# Designing a minibinder for bacterial ribosomal protein uL18

The target is bacterial large ribosomal subunit protein uL18.

Target sequence: MALTKEERRLRIKRRIRKIVSGTAERPRLSVFRSNAQISVQLIDDEAGKTLLSVSSLSKEIAEKKGTKTEQAALVGAAVAEKAKAAGIEVVVFDRNGYLYHGRVKALADAARNGGLNF

Starting binder sequence: SDEEDRAIAARKIRQIFRAIDRGDPRRALRIAENMLRYAERKDGRYRRIARMFRRIVRFLRAYLAQ

The predicted pose of the binder on its target:
Amino acid sequence: MALTKEERRLRIKRRIRKIVSGTAERPRLSVFRSNAQISVQLIDDEAGKTLLSVSSLSKEIAEKKGTKTEQAALVGAAVAEKAKAAGIEVVVFDRNGYLYHGRVKALADAARNGGLNF
Amino acid sequence: SDEEDRAIAARKIRQIFRAIDRGDPRRALRIAENMLRYAERKDGRYRRIARMFRRIVRFLRAYLAQ
């Protein structure tokens, strides 16, 4: 049975998404945001591994007691430092459907300022 | 600059997905080919970006040849 136009478009997008997914050399920087917290992971999708993660729940960040946006910037700076220590310079940014502003933007800007390329 | 180059790559990926959503995979291919040529001129730090767009170009060419 022939695919519909919508089904064909979804297949193409799925294939391209696999190409842009995270690898060990260019992991996926995936953001998770709740009302109270923000976290980020570097994911090697091909190996099914989280290479490293940072959360605003960590002691170092939670103790600083900034605004949610300031905490997001701290998370971004911390993940950039950890990534550089692990030899990771280039990532694929994954907003997980969140809009690129507010806390998500603050995290991304801090990560870029810390040396991550995306 | 590096910041401008990263912004260009991200914008081109978004444009490719928009072209696919509009049912225009030939336009998606043209966008990917143009970005591949651009990335290939930028030696060194663009090797990963070039490899990614080369894989996208290879896939779209194969899809359109069917």
């Amino acid at each position: 049975m022939a695919l519909t136009k919508e089904e064909r478009r979804l297949r193409i997008k799925r294939r391209i998404r696999k190409i842009v997914s995270g690898t060990a050399e260019r992991p996926r920087l995936s953001v998770f945001r709740s009302n109270a917290q923000i976290s980020v992971q570097l994911i090697d999708d091909e190996a099914g591994k989280t290479l490293l993660s940072v959360s605003s729940l960590s002691k170092e960040i939670a103790e600083k007691k900034g605004t949610k946006t300031e905490q997001a910037a701290l998370v971004g700076a911390a993940v950039a430092e950890k990534a550089k220590a692990a030899g990771i310079e280039v990532v694929v940014f994954d907003r997980n459907g969140y809009l690129y502003h507010g806390r998500v933007k603050a995290l991304a800007d801090a990560a870029r300022n810390g040396g991550l390329n995306f | 600059s590096d910041e401008e180059d990263r912004a260009i790559a991200a914008r081109k990926i978004r444009q490719i997905f928009r072209a696919i959503d509009r049912g225009d995979p030939r336009r998606a291919l043209r966008i990917a080919e143009n970005m591949l040529r651009y990335a290939e001129r930028k030696d060194g730090r663009y090797r990963r970006i070039a490899r990614m767009f080369r894989r996208i170009v290879r896939f779209l060419r194969a899809y359109l040849a069917q």

All structures, and the effect of every mutation, are inferred from computational predictions rather than measured.

## 1. I20→E

Problem: Would I20→E in the binder's first helix be expected to disrupt binding?

Solution: Yes, predicted binding weakens, and the starting design remains the current lead. Binder I20 rests against target R9, I12 and K13, whereas the E20 variant cannot be reliably placed on the target. Despite the basic neighbours, this spot probably needs a nonpolar side chain to cover target I12 and the hydrocarbon stems of R9 and K13.

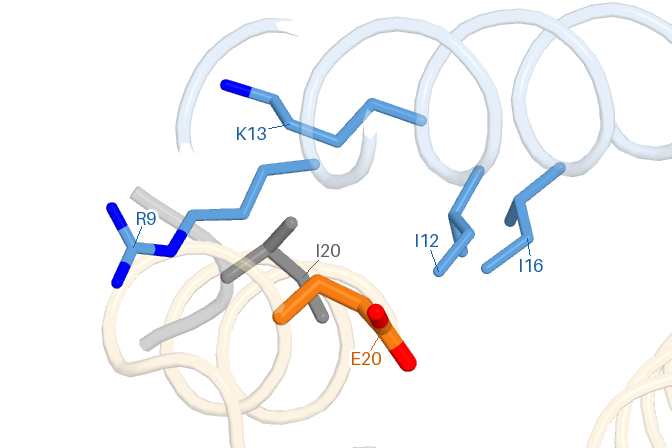
I20→E, with the old side chain gray, the new one orange, and target R9, I12, K13 and I16 blue. These views use one predicted model apiece and draw its polar contacts as dashes; the discussion ignores those that don't recur across predictions.

## 2. Y63→H

Problem: Is the Y63→H variant, altered in helix 3, predicted to be a stronger binder than the current lead, or a weaker one?

Solution: A stronger one, and it becomes the lead. Both rings lie against target I12, but the binder shifts, and its R6 now meets target I43 and G48 and hydrogen-bonds to T50. The benefit may come from this repositioning more than from histidine's own contact.

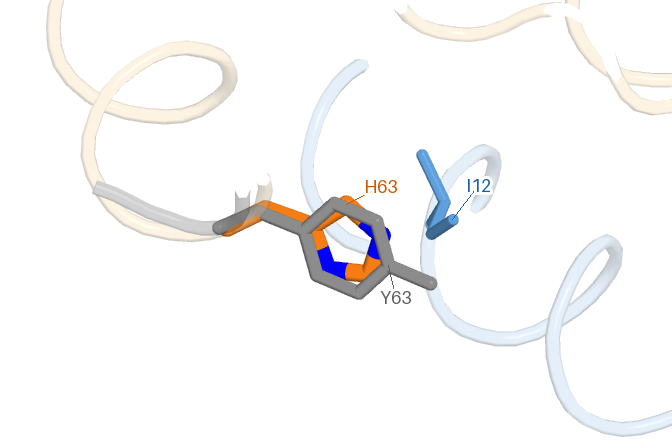
Y63→H beside target I12, with the old binder laid onto the new pose.

## 3. I13→V + R48→E + F59→E

Problem: If you tried I13→V + R48→E + F59→E, what outcome would you anticipate?

Solution: A large predicted improvement, and all three mutations are carried forward. In helix 1, V13 keeps the contact with target V20. In helix 3, R48 pairs with target D94 but crowds the positive target R28; E48 instead forms a salt bridge with R28 and touches I43, though it sits near the negative D94. Position 59 trades packing across target I12, R15 and I16 for a salt bridge with R15. Matching the two arginines plausibly helps, but this variant isolates no single mutation.

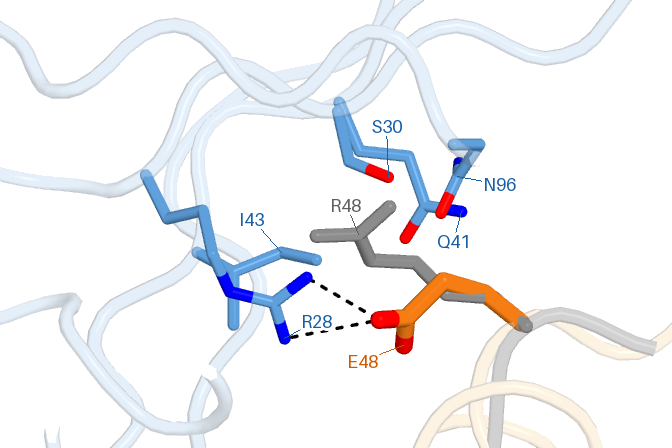
R48→E among target R28, S30, Q41, I43 and N96, with the old binder laid onto the new pose.

## 4. A7→L + E48→L + E59→I

Problem: If we swap in A7→L + E48→L + E59→I, does the binder hold on any differently?

Solution: Yes, its modelled hold loosens, so the lead stands. In helix 1, L7 gains packing and a backbone hydrogen bond with target G48. Binder L48 lies against target F32 and Q41, and I59 against target I12, R15 and I16. The added packing apparently fails to repay the two lost salt bridges, though the mutations' effects cannot be separated.

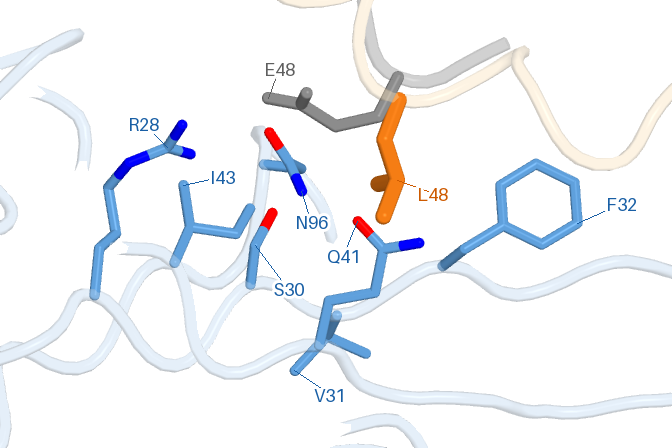
E48→L with nearby target residues, including R28, F32, Q41 and I43.

## 5. R6→M

Problem: Could you say whether R6→M in helix 1 is likely to hurt the interaction?

Solution: Yes, it is predicted to hurt badly, and R6 stays. The arginine stretches across target I43, G48 and K49, while methionine reaches only G48. Binder R51 also loses its hydrogen bond to target N96. Arginine's long reach seems to outweigh its closeness to the positive target R28.

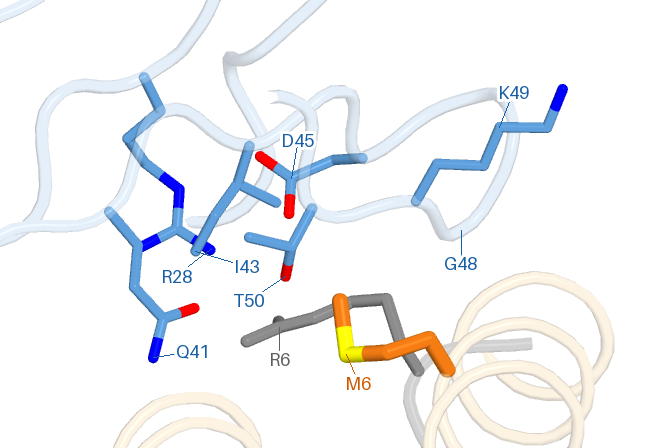
R6→M near target R28, I43, G48, K49 and their neighbours.

## 6. D21→R + R51→T + E59→I

Problem: Evaluate the effect of D21→R + R51→T + E59→I on affinity.

Solution: Predicted affinity falls sharply, and the variant is dropped. In the lead, binder D21 and E59 form salt bridges with target K13 and R15, and binder R51 hydrogen-bonds to the backbone of target N96. Replacing all three leaves no trustworthy pose. Arginine at 21 could also repel target K13, but the blame cannot be divided.

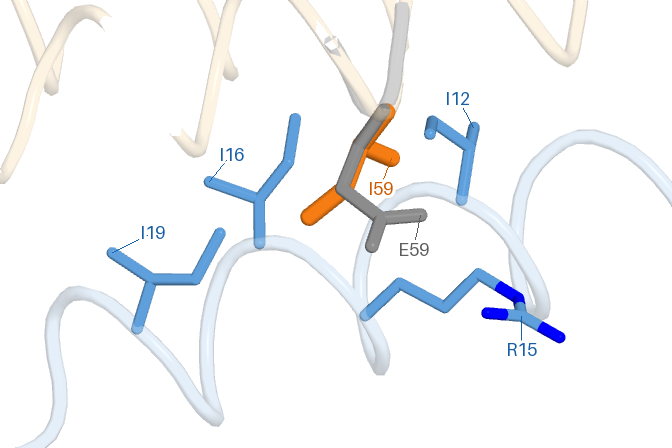
E59→I near target I12, R15, I16 and I19, with the variant laid onto the earlier design's pose.

## 7. R55→P

Problem: Would R55→P in helix 3 disrupt binding?

Solution: Yes, computed binding is weaker, so the lead keeps R55. Proline still touches target I19 but cannot make arginine's salt bridge with target D94. It also lacks the backbone amide hydrogen needed within a helix, so strain in helix 3 is a plausible cause.

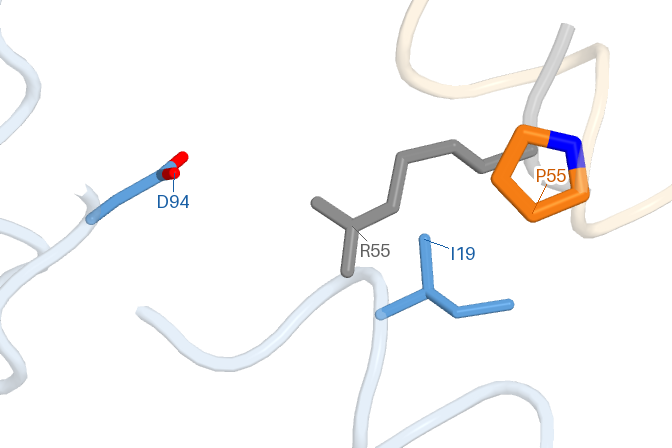
R55→P beside target I19 and D94.

## 8. I16→F + I20→W + H63→D

Problem: Which better describes I16→F + I20→W + H63→D: a stronger binder than the current lead, or a weaker one?

Solution: A much weaker one in the prediction, and it is set aside. In the lead, binder I16 only grazes target I16, I20 sits against target R9, I12 and K13, and H63 covers target R8 and I12. The variant has no dependable placement. Two bulky rings on helix 1 may crowd the target helix, and aspartate may suit target I12 poorly, but neither idea is tested alone.

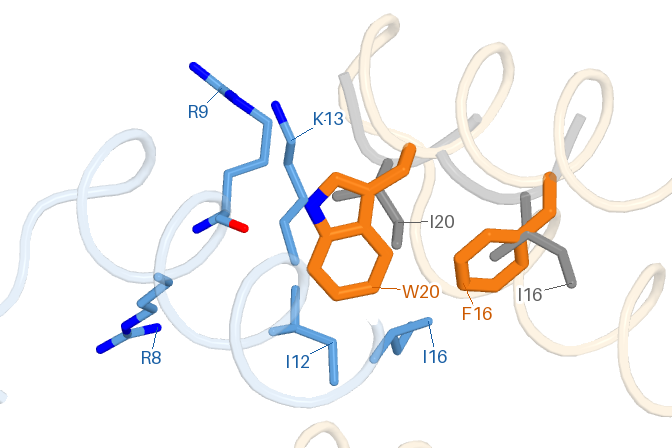
I20→W and I16→F near target R8, R9, I12, K13 and I16, with the variant laid onto the earlier design's pose.

## 9. R51→K

Problem: What would you anticipate for binding if you tried R51→K in helix 3?

Solution: Essentially no predicted change, and R51 is retained. Lysine preserves the hydrogen bond to the backbone of target N96 and adds packing against target F32 and Y98. Either long, basic side chain appears able to serve here.

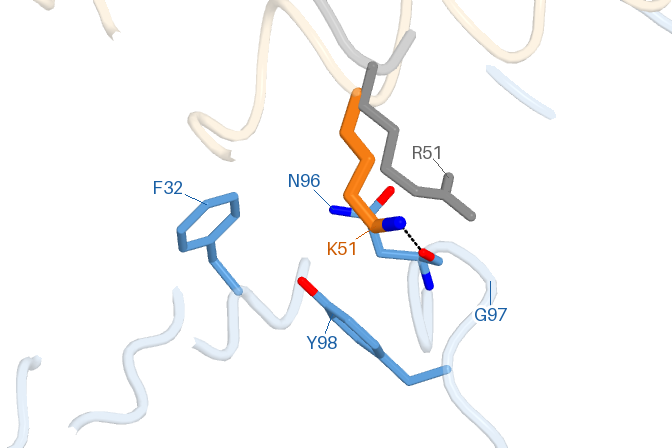
R51→K beside target F32, N96, G97 and Y98.

## 10. D5→P

Problem: With D5→P swapped in, does the binder hold onto the target any differently?

Solution: Yes, it is predicted to hold on better, and this variant becomes the lead. Neither residue makes a lasting target contact, so the contacts offer no direct explanation, although binder E48 gains packing and a hydrogen bond with target S30. Proline is often comfortable near the start of a helix and may steady helix 1 beside binder R6.

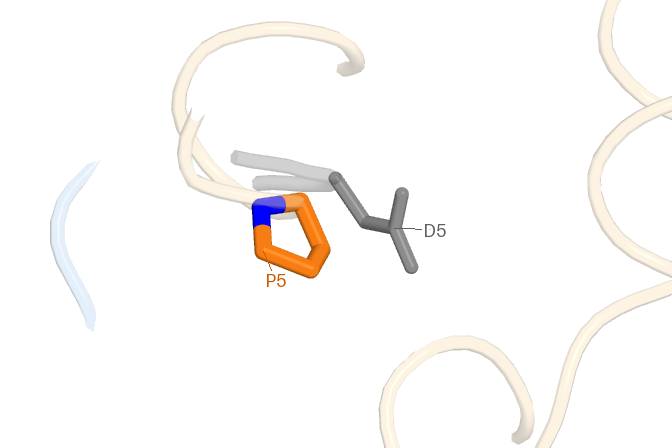
D5→P, with no target residue close enough to be drawn.

## 11. H63→I

Problem: Is H63→I likely to hurt the interaction with the target?

Solution: No, the modelled interaction stays about the same, and H63 remains. Histidine touches target R8 and I12 and has a backbone hydrogen bond with R8. Isoleucine leans on target I12 and R15 instead, while binder L60 loses contact with I12. The link to target R8 therefore seems dispensable.

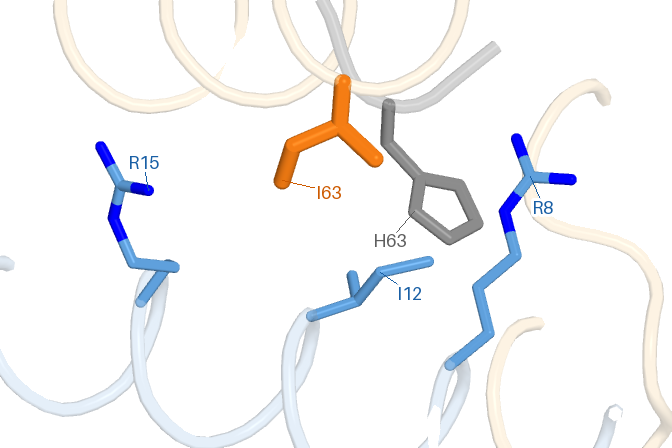
H63→I beside target R8, I12 and R15.

## 12. E59→K

Problem: Evaluate how E59→K affects the binder's affinity.

Solution: Computed affinity drops steeply, so E59 is kept. Glutamate lies against target R15 and forms a salt bridge with it, whereas lysine leaves R15 and touches target I19. This single mutation suggests that a positive charge is unwelcome opposite that arginine.

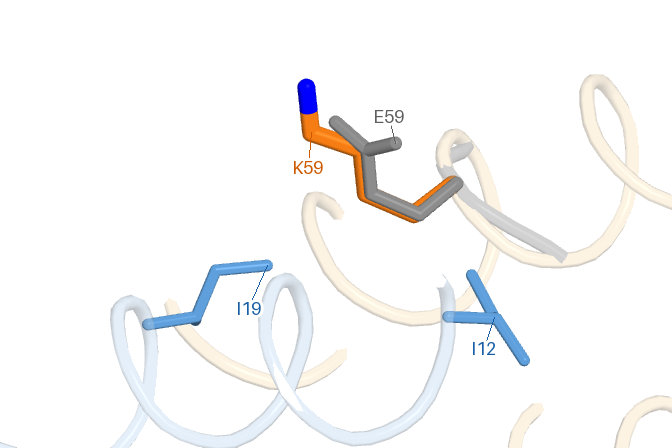
E59→K near target I12 and I19, with the old binder laid onto the new pose.

## 13. A10→L

Problem: Would A10→L in helix 1 disrupt binding to the target?

Solution: Yes, predicted binding suffers severely, and the lead is unchanged. Alanine just brushes target D45, E46 and G48. Leucine meets target V20 in a shifted pose, and binder R6 loses target Q41, I43 and G48. A new salt bridge from binder E4 to target R95 does not compensate. The lead's pose probably leaves room for only a small side chain at 10.

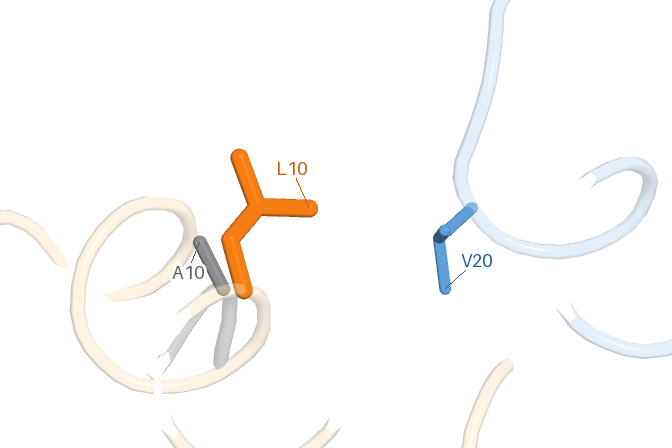
A10→L beside target V20, with the old binder laid onto the new pose.

## 14. E48→R + E59→R + H63→Y

Problem: Is E48→R + E59→R + H63→Y expected to give a stronger binder than the current lead, or a weaker one?

Solution: A far weaker one, and it is not adopted. The binder shifts, and R48 only skims target E25, giving up glutamate's links to target R28 and S30. Binder R59 puts a positive charge against target R15, while Y63 keeps histidine's contacts. The charge reversals are the likelier culprits, though none of the three mutations is isolated.

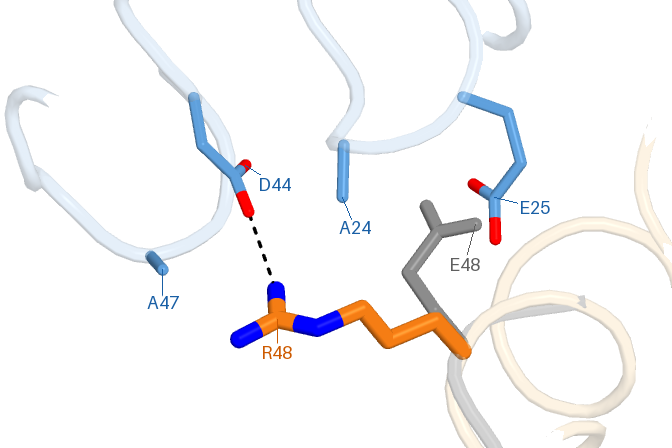
E48→R near target A24, E25, D44 and A47, with the old binder laid onto the new pose.

## 15. E48→K

Problem: If you tried E48→K alone, what outcome would you anticipate?

Solution: A decline in predicted binding, so E48 stays. Lysine settles against target F32 and Q41, losing the salt bridge with target R28 and the hydrogen bond to S30. New hydrogen bonds from binder D2 to target Q41 and T50 do not make up the difference, which supports a role for the acid at 48.

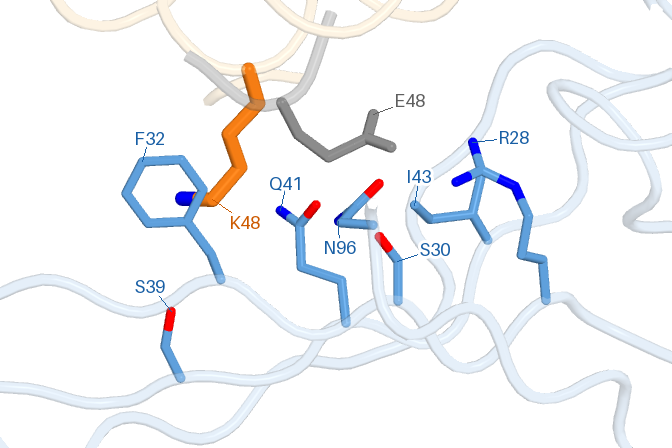
E48→K among target residues including R28, S30, F32 and Q41.

## 16. H63→L

Problem: If we swap in H63→L, does the binder's hold change?

Solution: Not really; the prediction is much as before, and the lead keeps H63. Leucine retains the backbone hydrogen bond with target R8 and the contact with I12, while its other packing moves from target R8 to R15. As with isoleucine, covering target I12 seems sufficient.

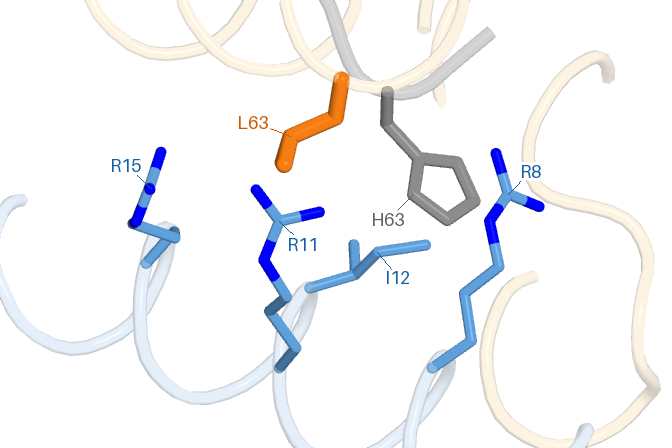
H63→L beside target R8, R11, I12 and R15.

## 17. R55→Y

Problem: Could you tell whether R55→Y is likely to hurt the interaction?

Solution: No, the predicted interaction is about the same, and R55 is retained. Tyrosine keeps the contact with target I19 and gives up the salt bridge with target D94, along with arginine's closeness to target R28. Proline loses that same bridge and fares worse, which points to backbone strain as its problem.

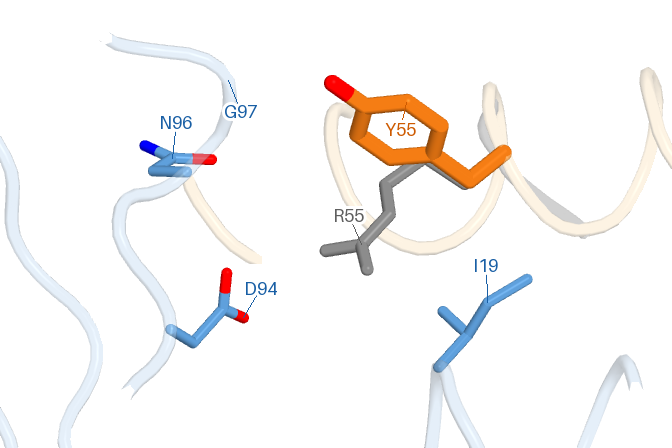
R55→Y near target I19, D94, N96 and G97.

## 18. E59→D

Problem: Evaluate the effect of E59→D on affinity for the target.

Solution: There is no discernible effect on predicted affinity, and E59 remains. The shorter aspartate no longer packs against target R15 but still forms the salt bridge. Between these two acids, length appears to matter little.

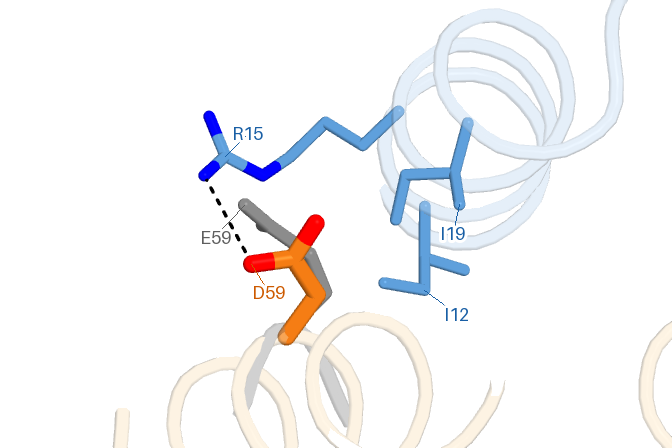
E59→D beside target I12, R15 and I19.

## 19. I20→L + E59→F + H63→Y

Problem: Would I20→L + E59→F + H63→Y disrupt binding?

Solution: No, modelled binding looks undisturbed, and the lead stands. Binder L20 keeps target I12 and K13 but loses R9, and Y63 touches only target I12. Binder F59 exchanges the salt bridge for packing across target I12, R15 and I16. An acid at 59 is thus not essential in this combination, perhaps because a broad ring compensates.

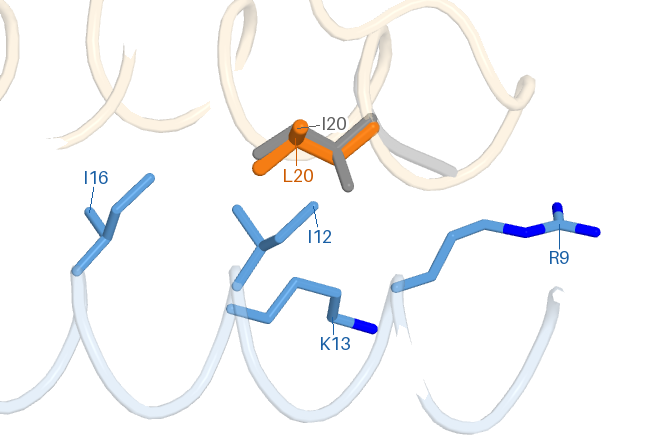
I20→L among target R9, I12, K13 and I16.

## The final design

The best design is variant 10, which carries D5→P + I13→V + R48→E + F59→E + Y63→H. It is predicted to bind far better than the starting design, with a confidently modelled interface.

Final binder sequence: SDEEPRAIAARKVRQIFRAIDRGDPRRALRIAENMLRYAERKDGRYREIARMFRRIVRELRAHLAQ

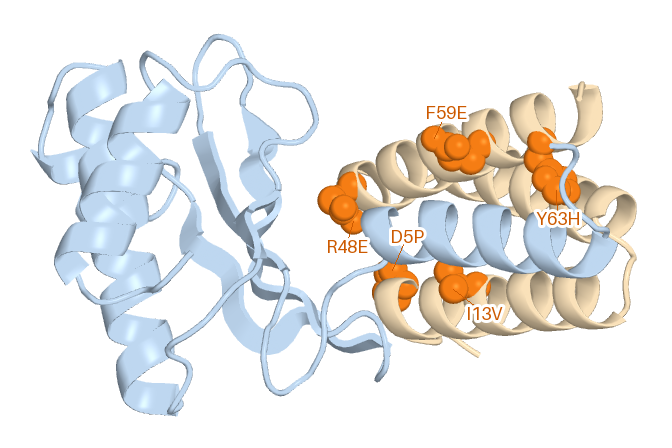
The final complex, with the target pale blue, the binder pale orange, and side chains that differ from the start as orange spheres.

## What this target wants from a binder

The predictions favor nonpolar cover for target I12, I16, I19 and V20. Binder V13, F17, I20, M52, I56 and L60 supply it, although most of these are not varied. Position 20 suits isoleucine, with leucine tolerated in one combination. Position 63 accepts histidine, isoleucine or leucine against target I12, and position 55 accepts arginine or tyrosine against target I19.

Around this patch, the predictions favor arginine at binder position 6, reaching target I43, G48 and K49, and glutamate at 48, facing target R28 and S30. Position 59 takes either acid opposite target R15, with phenylalanine a possible alternative. Arginine or lysine at 51 reaches the backbone of target N96. Binder D21 pairs with target K13, though its contribution is not isolated. A small residue at 10 and proline at 5 are also favored.

The changes to avoid, according to the predictions, are a positive charge at binder position 48 or 59, an acid at 20, bulk at 10, methionine in place of R6, and proline within helix 3 at 55.